Q: The target is a DUF2190 family protein from Lentisphaeria: MSARFIQPGRTIDYTPSAAVKAGDVVIIGELVGIAPRDIEAGMLGAVDLEGVFEFPKDTKAISAGAKVYWSGTAATADANDGSTGSPTAYTQIGHAVAAALAGDGVVRVKIG

The starting antibody Fv, with heavy (HC) and light (LC) chains each numbered sequentially, is: VH: QVQLQQSGPDVVRPGVSVKISCKGSGYTFNYNFIHWVKQSHAKSLEWIGVIPTFKNEAKYNQKFKGKAAITVDKSSSTAYLELARLTSEDSAIYYCASRDVFTNAQYWGQGTSVTVSS VL: DIVLTQSPATLSVTPGDSVSLSCRASQTVSNGLHWYQQKSHESPRLLIKYATTLESGIPSRFSGSGSGTDFTLSINSVETEDFGMYFCQQIYSESFTFGAGTKLELK

Structure prediction before any mutation:
Amino acid sequence: MSARFIQPGRTIDYTPSAAVKAGDVVIIGELVGIAPRDIEAGMLGAVDLEGVFEFPKDTKAISAGAKVYWSGTAATADANDGSTGSPTAYTQIGHAVAAALAGDGVVRVKIG
Amino acid sequence: QVQLQQSGPDVVRPGVSVKISCKGSGYTFNYNFIHWVKQSHAKSLEWIGVIPTFKNEAKYNQKFKGKAAITVDKSSSTAYLELARLTSEDSAIYYCASRDVFTNAQYWGQGTSVTVSS
Amino acid sequence: DIVLTQSPATLSVTPGDSVSLSCRASQTVSNGLHWYQQKSHESPRLLIKYATTLESGIPSRFSGSGSGTDFTLSINSVETEDFGMYFCQQIYSESFTFGAGTKLELK
């Protein structure tokens, strides 16, 4: 047996290098978390790795079940910034649990 | 009280550009879509484009690509519409409209008349 | 682009009449359709969002119905302040197009 149970893993400990506000998207490599509370820089806090969350989106329609990415400020169906030559990839945050119209302001995404 | 205050009317010659401002007050400018709408003769409304105040990327109606440029300055809570190389077809009233992404609260500016005359 | 066709172009009525205004989309827009009122010399005002939801502060004599391609704005017992232009707008996809409008005027 190479593994030992530590915790269920719905939340994990997180010590940010810069202050994090409640509701912020926290990206740890390919892990995506939501900070449930403010965390001061250098202080131990927690992030949620599972759940359905409501995110501000861009103006692109998102189908139910579609992959959803984080641009740094908004949820989007775009996997990158679309820049010519060397587009910057966005981190996938999860899948939409319901469709969002192009003109909708938010999308609900299951992370984890 | 939430208000969108647009810049005053412009009378301009063909071929120049005009820049219309839309200043929000009475609320935080965060998490809004700022839309621009043209109303020409016969009172028809045309959607020009939109900019999210939280994502620095405007989207345009294809008809207005190359004609319109939409920007936002979060520090002054002001959105801008610039119209290039004006012709008589650009004479219209131009509206800005703000929509909160979470509440769907919607506010309209008073409109800015642009008249292109030779 | 999704085309919204409003009918009739003009509707002449007497205060107290009940009326219906039509908006038909060239393809489905689901419930992504808004209705606006514009009185003379004023900015548009949102009346109905998402086809059926009355905006806060709008009188209950206004109602919306429909989904997909066929939408109706109803005014039960028109009042004198209701005269003006009525527009539909789809928010289903970019570009967020408007209909050409229906003018509601005194008979």
């Amino acid at each position: 047996m190479s593994a030992r149970f530590i915790q269920p893993g719905r939340t994990i400990d997180y010590t940010p290098s810069a202050a994090v506000k409640a509701g912020d998207v926290v990206i740890i490599g390919e892990l995506v978390g939501i900070a449930p509370r403010d965390i001061e820089a250098g202080m131990l806090g927690a992030v949620d790795l599972e759940g359905v969350f409501e995110f501000p989106k861009d103006t692109k329609a998102i189908s139910a079940g579609a992959k959803v990415y984080w641009s740094g400020t908004a949820a989007t169906a775009d996997a990158n910034d679309g820049s010519t030559g060397s587009p910057t990839a966005y981190t996938q945050i999860g899948h939409a649990v319901a469709a969002a119209l192009a003109g909708d302001g938010v999308v609900r995404v299951k992370i984890g | 009280q939430v208000q969108l205050q647009q810049s005053g009317p412009d009378v301009v010659r063909p071929g120049v550009s005009v820049k219309i401002s839309c200043k929000g007050s009475g609320y935080t400018f965060n998490y809004n879509f700022i839309h621009w709408v043209k109303q020409s003769h016969a009172k028809s409304l045309e959607w020009i484009g939109v900019i999210p105040t939280f994502k620095n990327e405007a989207k345009y109606n294809q008809k207005f690509k190359g004609k319109a440029a939409i920007t936002v300055d979060k520090s002054s809570s002001t959105a801008y519409l610039e119209l290039a190389r004006l012709t008589s077809e650009d004479s219209a009233i131009y509206y800005c409209a703000s929509r909160d992404v979470f509440t769907n609260a919607q506010y309209w500016g008073q409109g800015t008349s642009v008249t292109v005359s030779s | 682009d999704i085309v919204l066709t409003q009918s009739p172009a003009t509707l002449s009525v007497t205060p107290g009449d009940s009326v219906s205004l039509s908006c038909r989309a060239s393809q489905t827009v689901s419930n992504g359709l808004h209705w606006y009122q514009q009185k003379s010399h004023e900015s548009p005002r949102l009346l109905i969002k998402y086809a059926t939801t009355l905006e806060s502060g709008i009188p209950s004599r206004f109602s919306g119905s429909g989904s997909g391609t066929d939408f109706t704005l109803s005014i039960n017992s028109v009042e004198t302040e209701d005269f003006g232009m009525y527009f539909c707008q789809q928010i289903y996809s970019e570009s967020f197009t408007f209909g050409a409008g229906t003018k509601l005027e005194l008979k």

A: Every structure and every change in binding here is a computational estimate, not a measurement.

Q: In the starting design, our reference, HC Phe54 rests against target Pro56 and Ala74, and HC Phe102 against target Pro56 and Val106. Is the binder improved by HC F54Y with HC F102N?

A: It appears not; predicted binding is far worse. No reliable binding arrangement emerges. Trading a large hydrophobic ring for polar asparagine is a plausible cause, though the two substitutions cannot be separated.

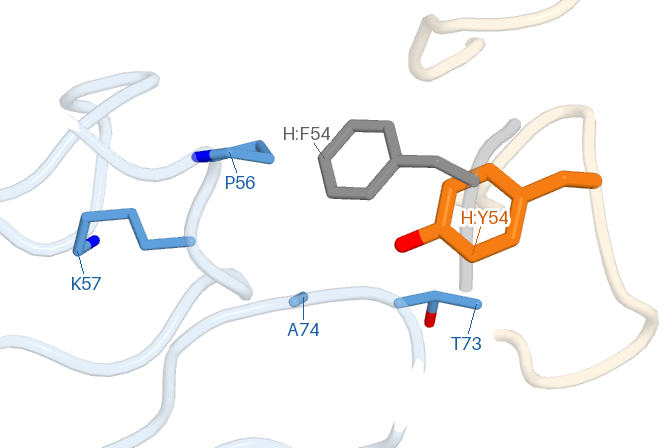
HC F54Y laid onto the earlier pose near target Pro56, Lys57, Thr73 and Ala74, with the old side chain gray, the new orange and target residues blue. These views use one predicted model apiece and draw its polar contacts as dashes; the discussion ignores those that don't recur across predictions.

Q: HC Arg99 hydrogen-bonds to the backbone of target Gly103, which LC Ile91 both touches and bonds through its own backbone. Would I regret ordering HC R99G with LC I91W?

A: Probably; predicted binding drops sharply. The variant cannot be placed with confidence. Glycine cannot supply arginine's side-chain hydrogen bond, and tryptophan may crowd the same target loop.

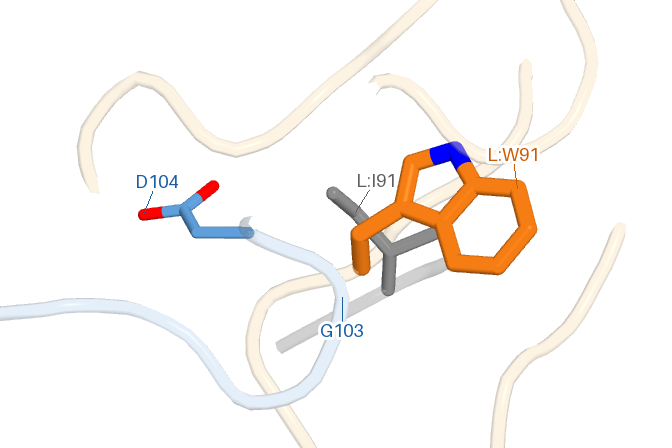
LC I91W beside target Gly103 and Asp104.

Q: HC Val101 lies against target Gly105, and LC Ile91 against target Gly103. What is the impact of HC V101P with LC I91Y?

A: Modelled binding is about the same, so the reference stays. HC Pro101 touches target Pro56 as well as Gly105, and LC Tyr91 keeps isoleucine's contacts. A backbone hydrogen bond needs no particular side chain, which may explain the tolerance for tyrosine.

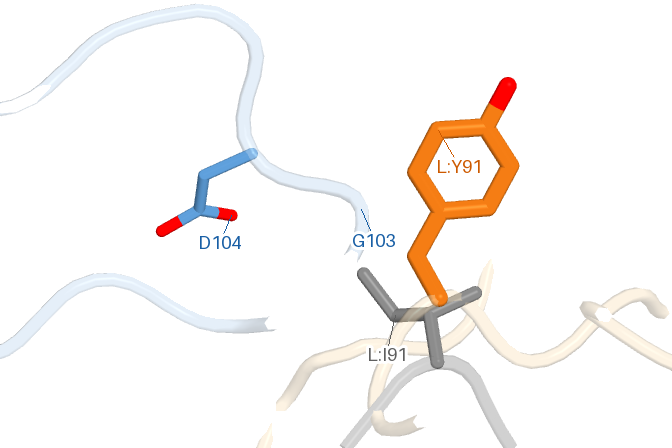
LC I91Y beside target Gly103 and Asp104.

Q: HC Tyr31 touches target Pro56, and LC Tyr50 hydrogen-bonds to target Asp104. Does HC Y31I with LC Y50K weaken binding?

A: Yes, it is predicted to. LC Lys50 forms a salt bridge with target Asp104, but HC Ile31 finds no lasting contact and the binder shifts. HC Phe102 leaves target Pro56, and LC Tyr92 loses its backbone bond to target Ala102. Those losses seem to outweigh the new charge pair.

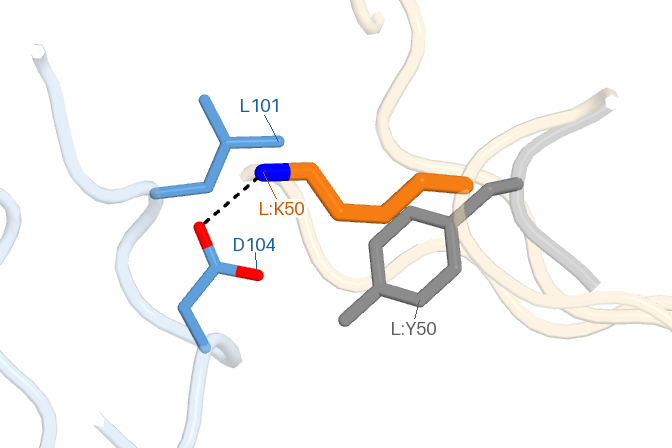
LC Y50K with target Leu101 and Asp104.

Q: HC Phe54 meets target Pro56 and Ala74, while LC Phe96 covers target Ala102 and Gly103. True or false: HC F54L with LC F96L would outperform the reference.

A: False; it is expected to underperform badly. There is no trustworthy complex to inspect. Leucine preserves hydrophobicity but not a flat ring, so shape may matter at one or both sites.

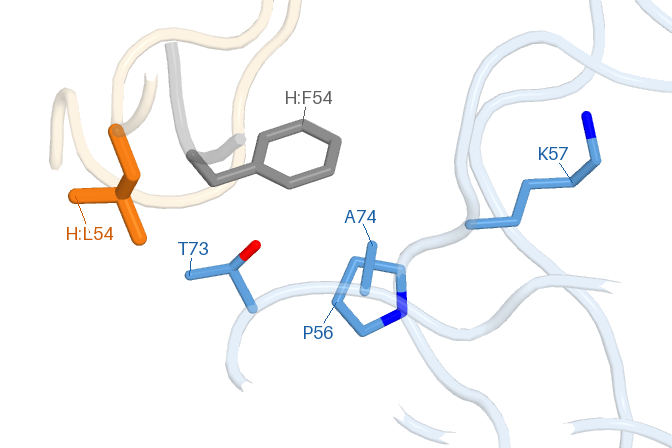
HC F54L near target Pro56, Lys57, Thr73 and Ala74.

Q: HC Phe33 sits against target Thr59, and LC Phe96 against target Ala102 and Gly103. Would HC F33R with LC F96I raise or lower binding?

A: Lower it greatly, by prediction. HC Arg33 keeps the Thr59 contact and bonds to the target's Asp104 backbone, but brings its positive charge near target Lys57. LC Ile96 only grazes target Gly103, and LC Tyr92 and Glu94 lose their hydrogen bonds. Repulsion and looser packing could both contribute.

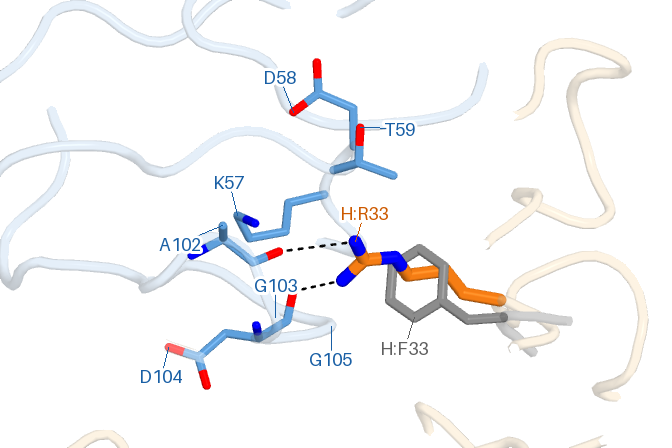
HC F33R among target Lys57 to Thr59 and Ala102 to Gly105.

Q: LC Gly32 hardly reaches target Leu101, whereas LC Phe96 lies over target Ala102 and Gly103. Do LC G32F and LC F96K improve the binder?

A: It appears not; computed binding is much weaker, with no dependable placement. Lysine may bury a charge against an uncharged patch, and phenylalanine may not fit where glycine sat.

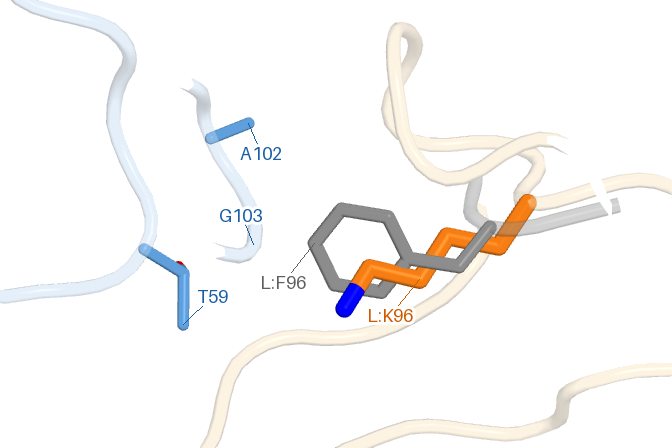
LC F96K laid onto the earlier pose near target Thr59, Ala102 and Gly103.

Q: HC Arg99 bonds to the target's Gly103 backbone, and HC Phe102 spans target Pro56 and Val106. Is HC R99L with HC F102V an order I'd regret?

A: Probably; modelled binding gets far worse. HC Leu99 merely brushes target Gly103 and Gly105, and HC Val102 holds no stable contact. Leucine lacks a side-chain hydrogen-bond donor, and valine is probably too short to reach the hydrophobic patch.

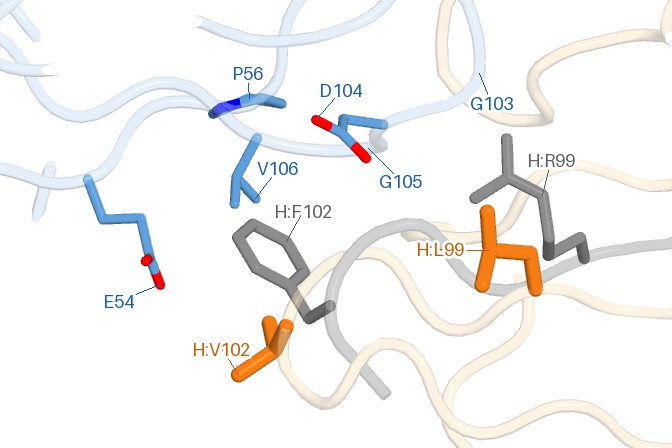
HC F102V and HC R99L with target Glu54, Pro56 and Gly103 to Val106.

Q: HC Phe54 and Phe102 share target Pro56, and also touch target Ala74 and Val106 respectively. How do HC F54M and HC F102M affect binding strength?

A: Predicted strength falls steeply. The binder moves, leaving HC Met54 just skimming target Thr73 and HC Met102 without a consistent partner. Flexible methionine seems a poor stand-in for a rigid ring in at least one position.

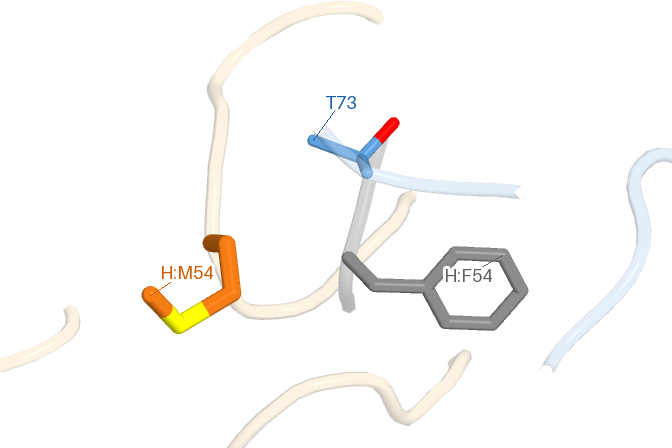
HC F54M near target Thr73, with the old binder laid onto the new pose.

Q: Given HC Phe102's contacts with target Pro56 and Val106, and LC Tyr50's hydrogen bond to target Asp104, does HC F102L with LC Y50F weaken binding?

A: Yes, the predicted loss is large. HC Leu102 disengages, and LC Phe50 touches target Asp104 without a hydroxyl to bond to it. A new salt bridge from HC Lys59 to target Asp58 does not compensate. Every replacement of HC Phe102 has accompanied a large drop, suggesting its ring matters, although none occurs alone.

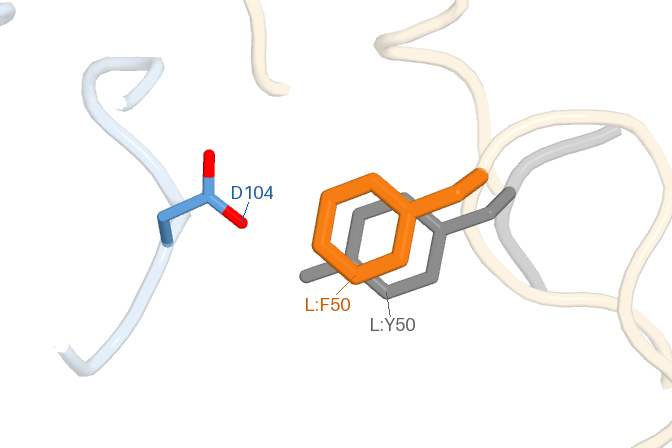
LC Y50F beside target Asp104.

Q: Back to HC Phe54, on target Pro56 and Ala74, and LC Phe96, on target Ala102 and Gly103. True or false: HC F54P with LC F96W would beat the reference.

A: False; it is predicted to bind less well. HC Pro54 touches target Thr73 instead, and LC Trp96 makes no persistent contact. The larger ring apparently fails to settle where phenylalanine does, but either substitution could be responsible.

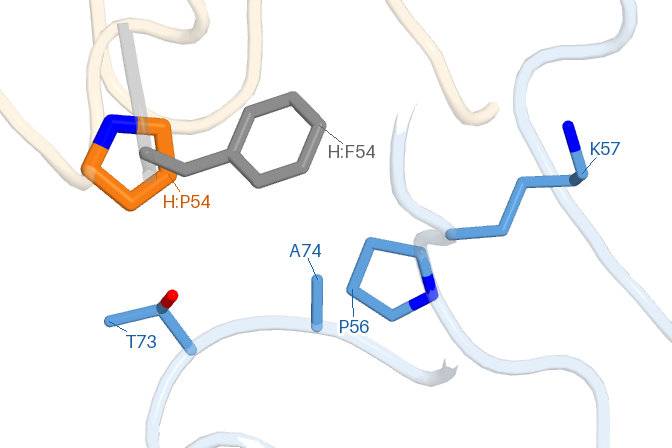
HC F54P near target Pro56, Lys57, Thr73 and Ala74.

Q: With HC Phe54 against target Pro56 and Ala74, and HC Val101 against target Gly105, would HC F54H plus HC V101P raise or lower binding?

A: Raise it, the prediction says, and this becomes the reference. HC His54 has no firm contact, HC Pro101 touches target Pro56 and Gly105, and HC Phe33 gains target Lys57, Asp58 and Ala74. The benefit may come from this redistributed packing, though neither substitution can take sole credit.

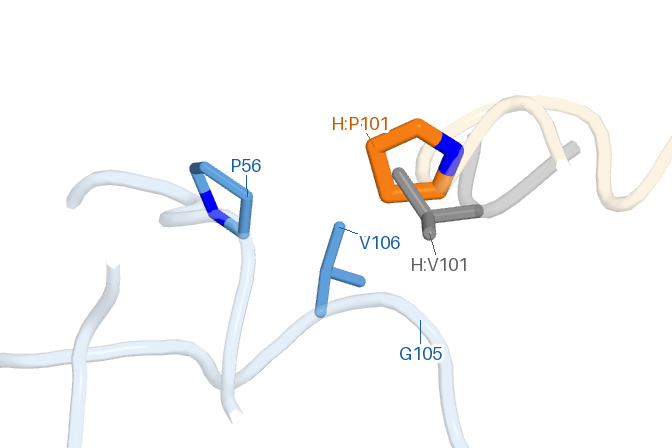
HC V101P with target Pro56, Gly105 and Val106.

Q: In that reference, HC Lys55 hydrogen-bonds to the target's Ser71 backbone, and HC Pro101 touches target Pro56 and Gly105. Is it improved by HC K55I with the reversion HC P101V?

A: It appears so; predicted binding rises, and both substitutions carry forward alongside HC His54. HC Ile55 nestles against target Asp58 and Ala74, and HC Val101 keeps proline's contacts. HC Tyr31 and His54 now touch target Pro56, while HC Phe33 trades its recent contacts for target Gly105. Isoleucine's compact hydrophobic surface may help seat the neighbouring residues.

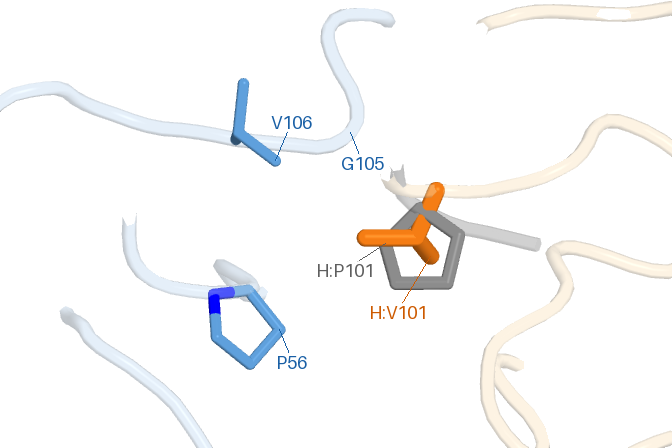
HC P101V with target Pro56, Gly105 and Val106.

Q: LC Gly32 and Ser93 only skirt target Leu101 and Ala102, respectively. What impact do LC G32I and LC S93F have?

A: Computed binding strength decreases. LC Ile32 reaches target Leu101, but LC Ile91 loses it, and LC Phe93 finds no regular partner. LC Tyr50 also loses its hydrogen bond to target Asp104. The added bulk may displace useful contacts.

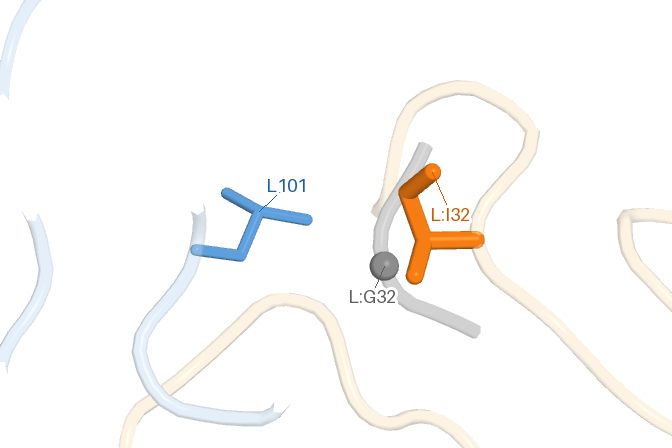
LC G32I beside target Leu101.

Q: HC Arg99 bonds to the target's Gly103 backbone; LC Tyr92 touches target Leu101 and shares a backbone bond with target Ala102. Does HC R99P with LC Y92I weaken binding?

A: Yes, in the prediction it does. Both hydrogen bonds vanish, leaving faint contacts from HC Pro99 to target Gly103 and from LC Ile92 to target Ala61, Leu101 and Ala102. HC Phe102 also comes off target Pro56 and Val106. Releasing this target loop may loosen the adjacent packing.

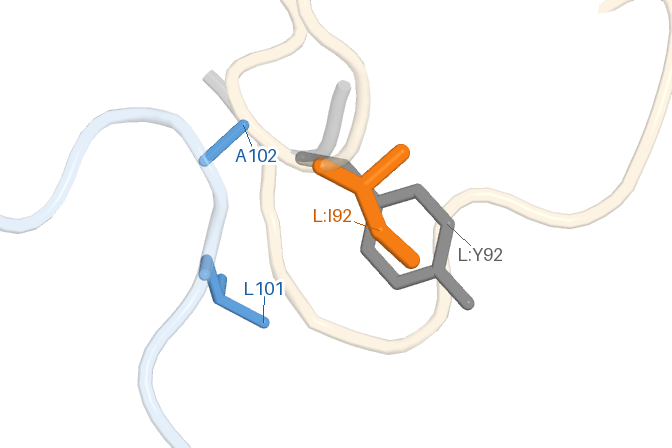
LC Y92I with target Leu101 and Ala102.

Q: HC Val101 touches target Pro56 and Gly105. LC Ile91 touches target Leu101 and Gly103, with a backbone bond to the latter. True or false: HC V101L with LC I91L would outperform the reference.

A: False; they roughly tie in predicted binding, so the reference stands. HC Leu101 keeps valine's contacts, while LC Leu91 gives up packing but bonds to the backbones of target Ala102 and Gly103. Both positions seem to accept a similar hydrophobic side chain.

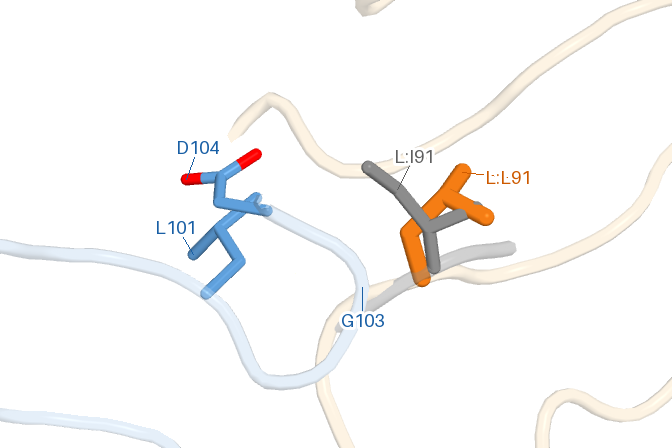
LC I91L with target Leu101, Gly103 and Asp104.

Q: HC Tyr31 leans on target Pro56, and LC Phe96 on target Ala102 and Gly103. Would HC Y31K with LC F96L be expected to raise or lower binding?

A: Neither; predicted binding is about level, and the reference is kept. HC Lys31 still touches target Pro56, probably through its hydrocarbon stem. LC Leu96 loses phenylalanine's contacts, perhaps offset by HC Lys59 meeting target Thr59 and HC Phe102 meeting target Glu54. This casts suspicion on HC F54L in the earlier round with LC F96L, although the backgrounds differ.

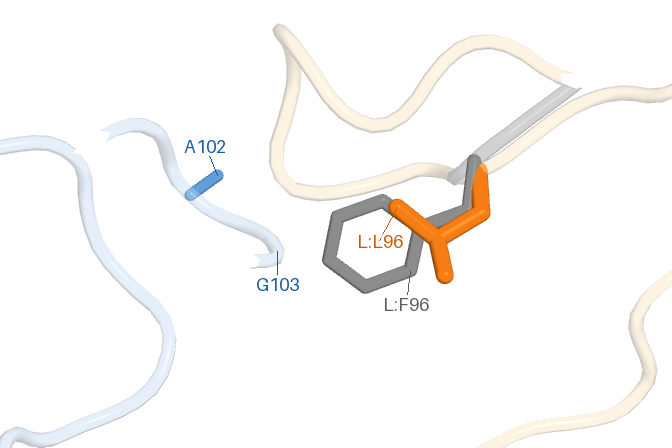
LC F96L with target Ala102 and Gly103.

Q: Which design comes out best overall?

A: The one carrying HC F54H and HC K55I, with HC Val101 restored. It is predicted to bind far better than the start, with a confidently modelled interface: VH: QVQLQQSGPDVVRPGVSVKISCKGSGYTFNYNFIHWVKQSHAKSLEWIGVIPTHINEAKYNQKFKGKAAITVDKSSSTAYLELARLTSEDSAIYYCASRDVFTNAQYWGQGTSVTVSS VL: DIVLTQSPATLSVTPGDSVSLSCRASQTVSNGLHWYQQKSHESPRLLIKYATTLESGIPSRFSGSGSGTDFTLSINSVETEDFGMYFCQQIYSESFTFGAGTKLELK

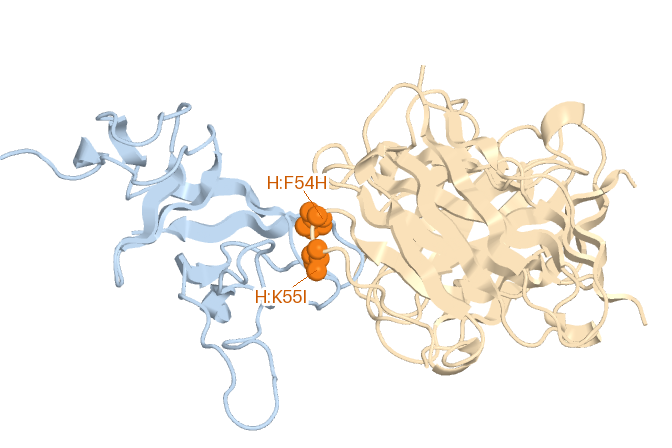
The whole final complex, with the target pale blue, the binder pale orange and the HC F54H and HC K55I side chains as orange spheres.

Q: What does this target want from a binder?

A: The predictions favor hydrogen bonds to the target loop from Leu101 to Gly105, with hydrophobic packing beside it. HC Arg99 and the LC Ile91 backbone hold target Gly103, the LC Tyr92 backbone holds target Ala102, and LC Tyr50 bonds to target Asp104. Nearby, LC Glu94 bonds to target Thr59.

For packing, they favor aromatic HC Phe102 across target Pro56 and Val106. They also favor, as a pair, HC His54, which touches target Pro56 and hydrogen-bonds to the target's Lys57 backbone, and hydrophobic HC Ile55 against target Asp58 and Ala74. There appears to be latitude at HC 101 for proline or leucine, and at LC 91 for tyrosine or leucine.

They disfavor smaller or nonaromatic residues at HC 102, losing the hydrogen bonds of HC Arg99 or LC Tyr50, positive charge at HC 33 or LC 96, and extra bulk at LC 32. Since every round pairs substitutions, each single-position preference remains an inference.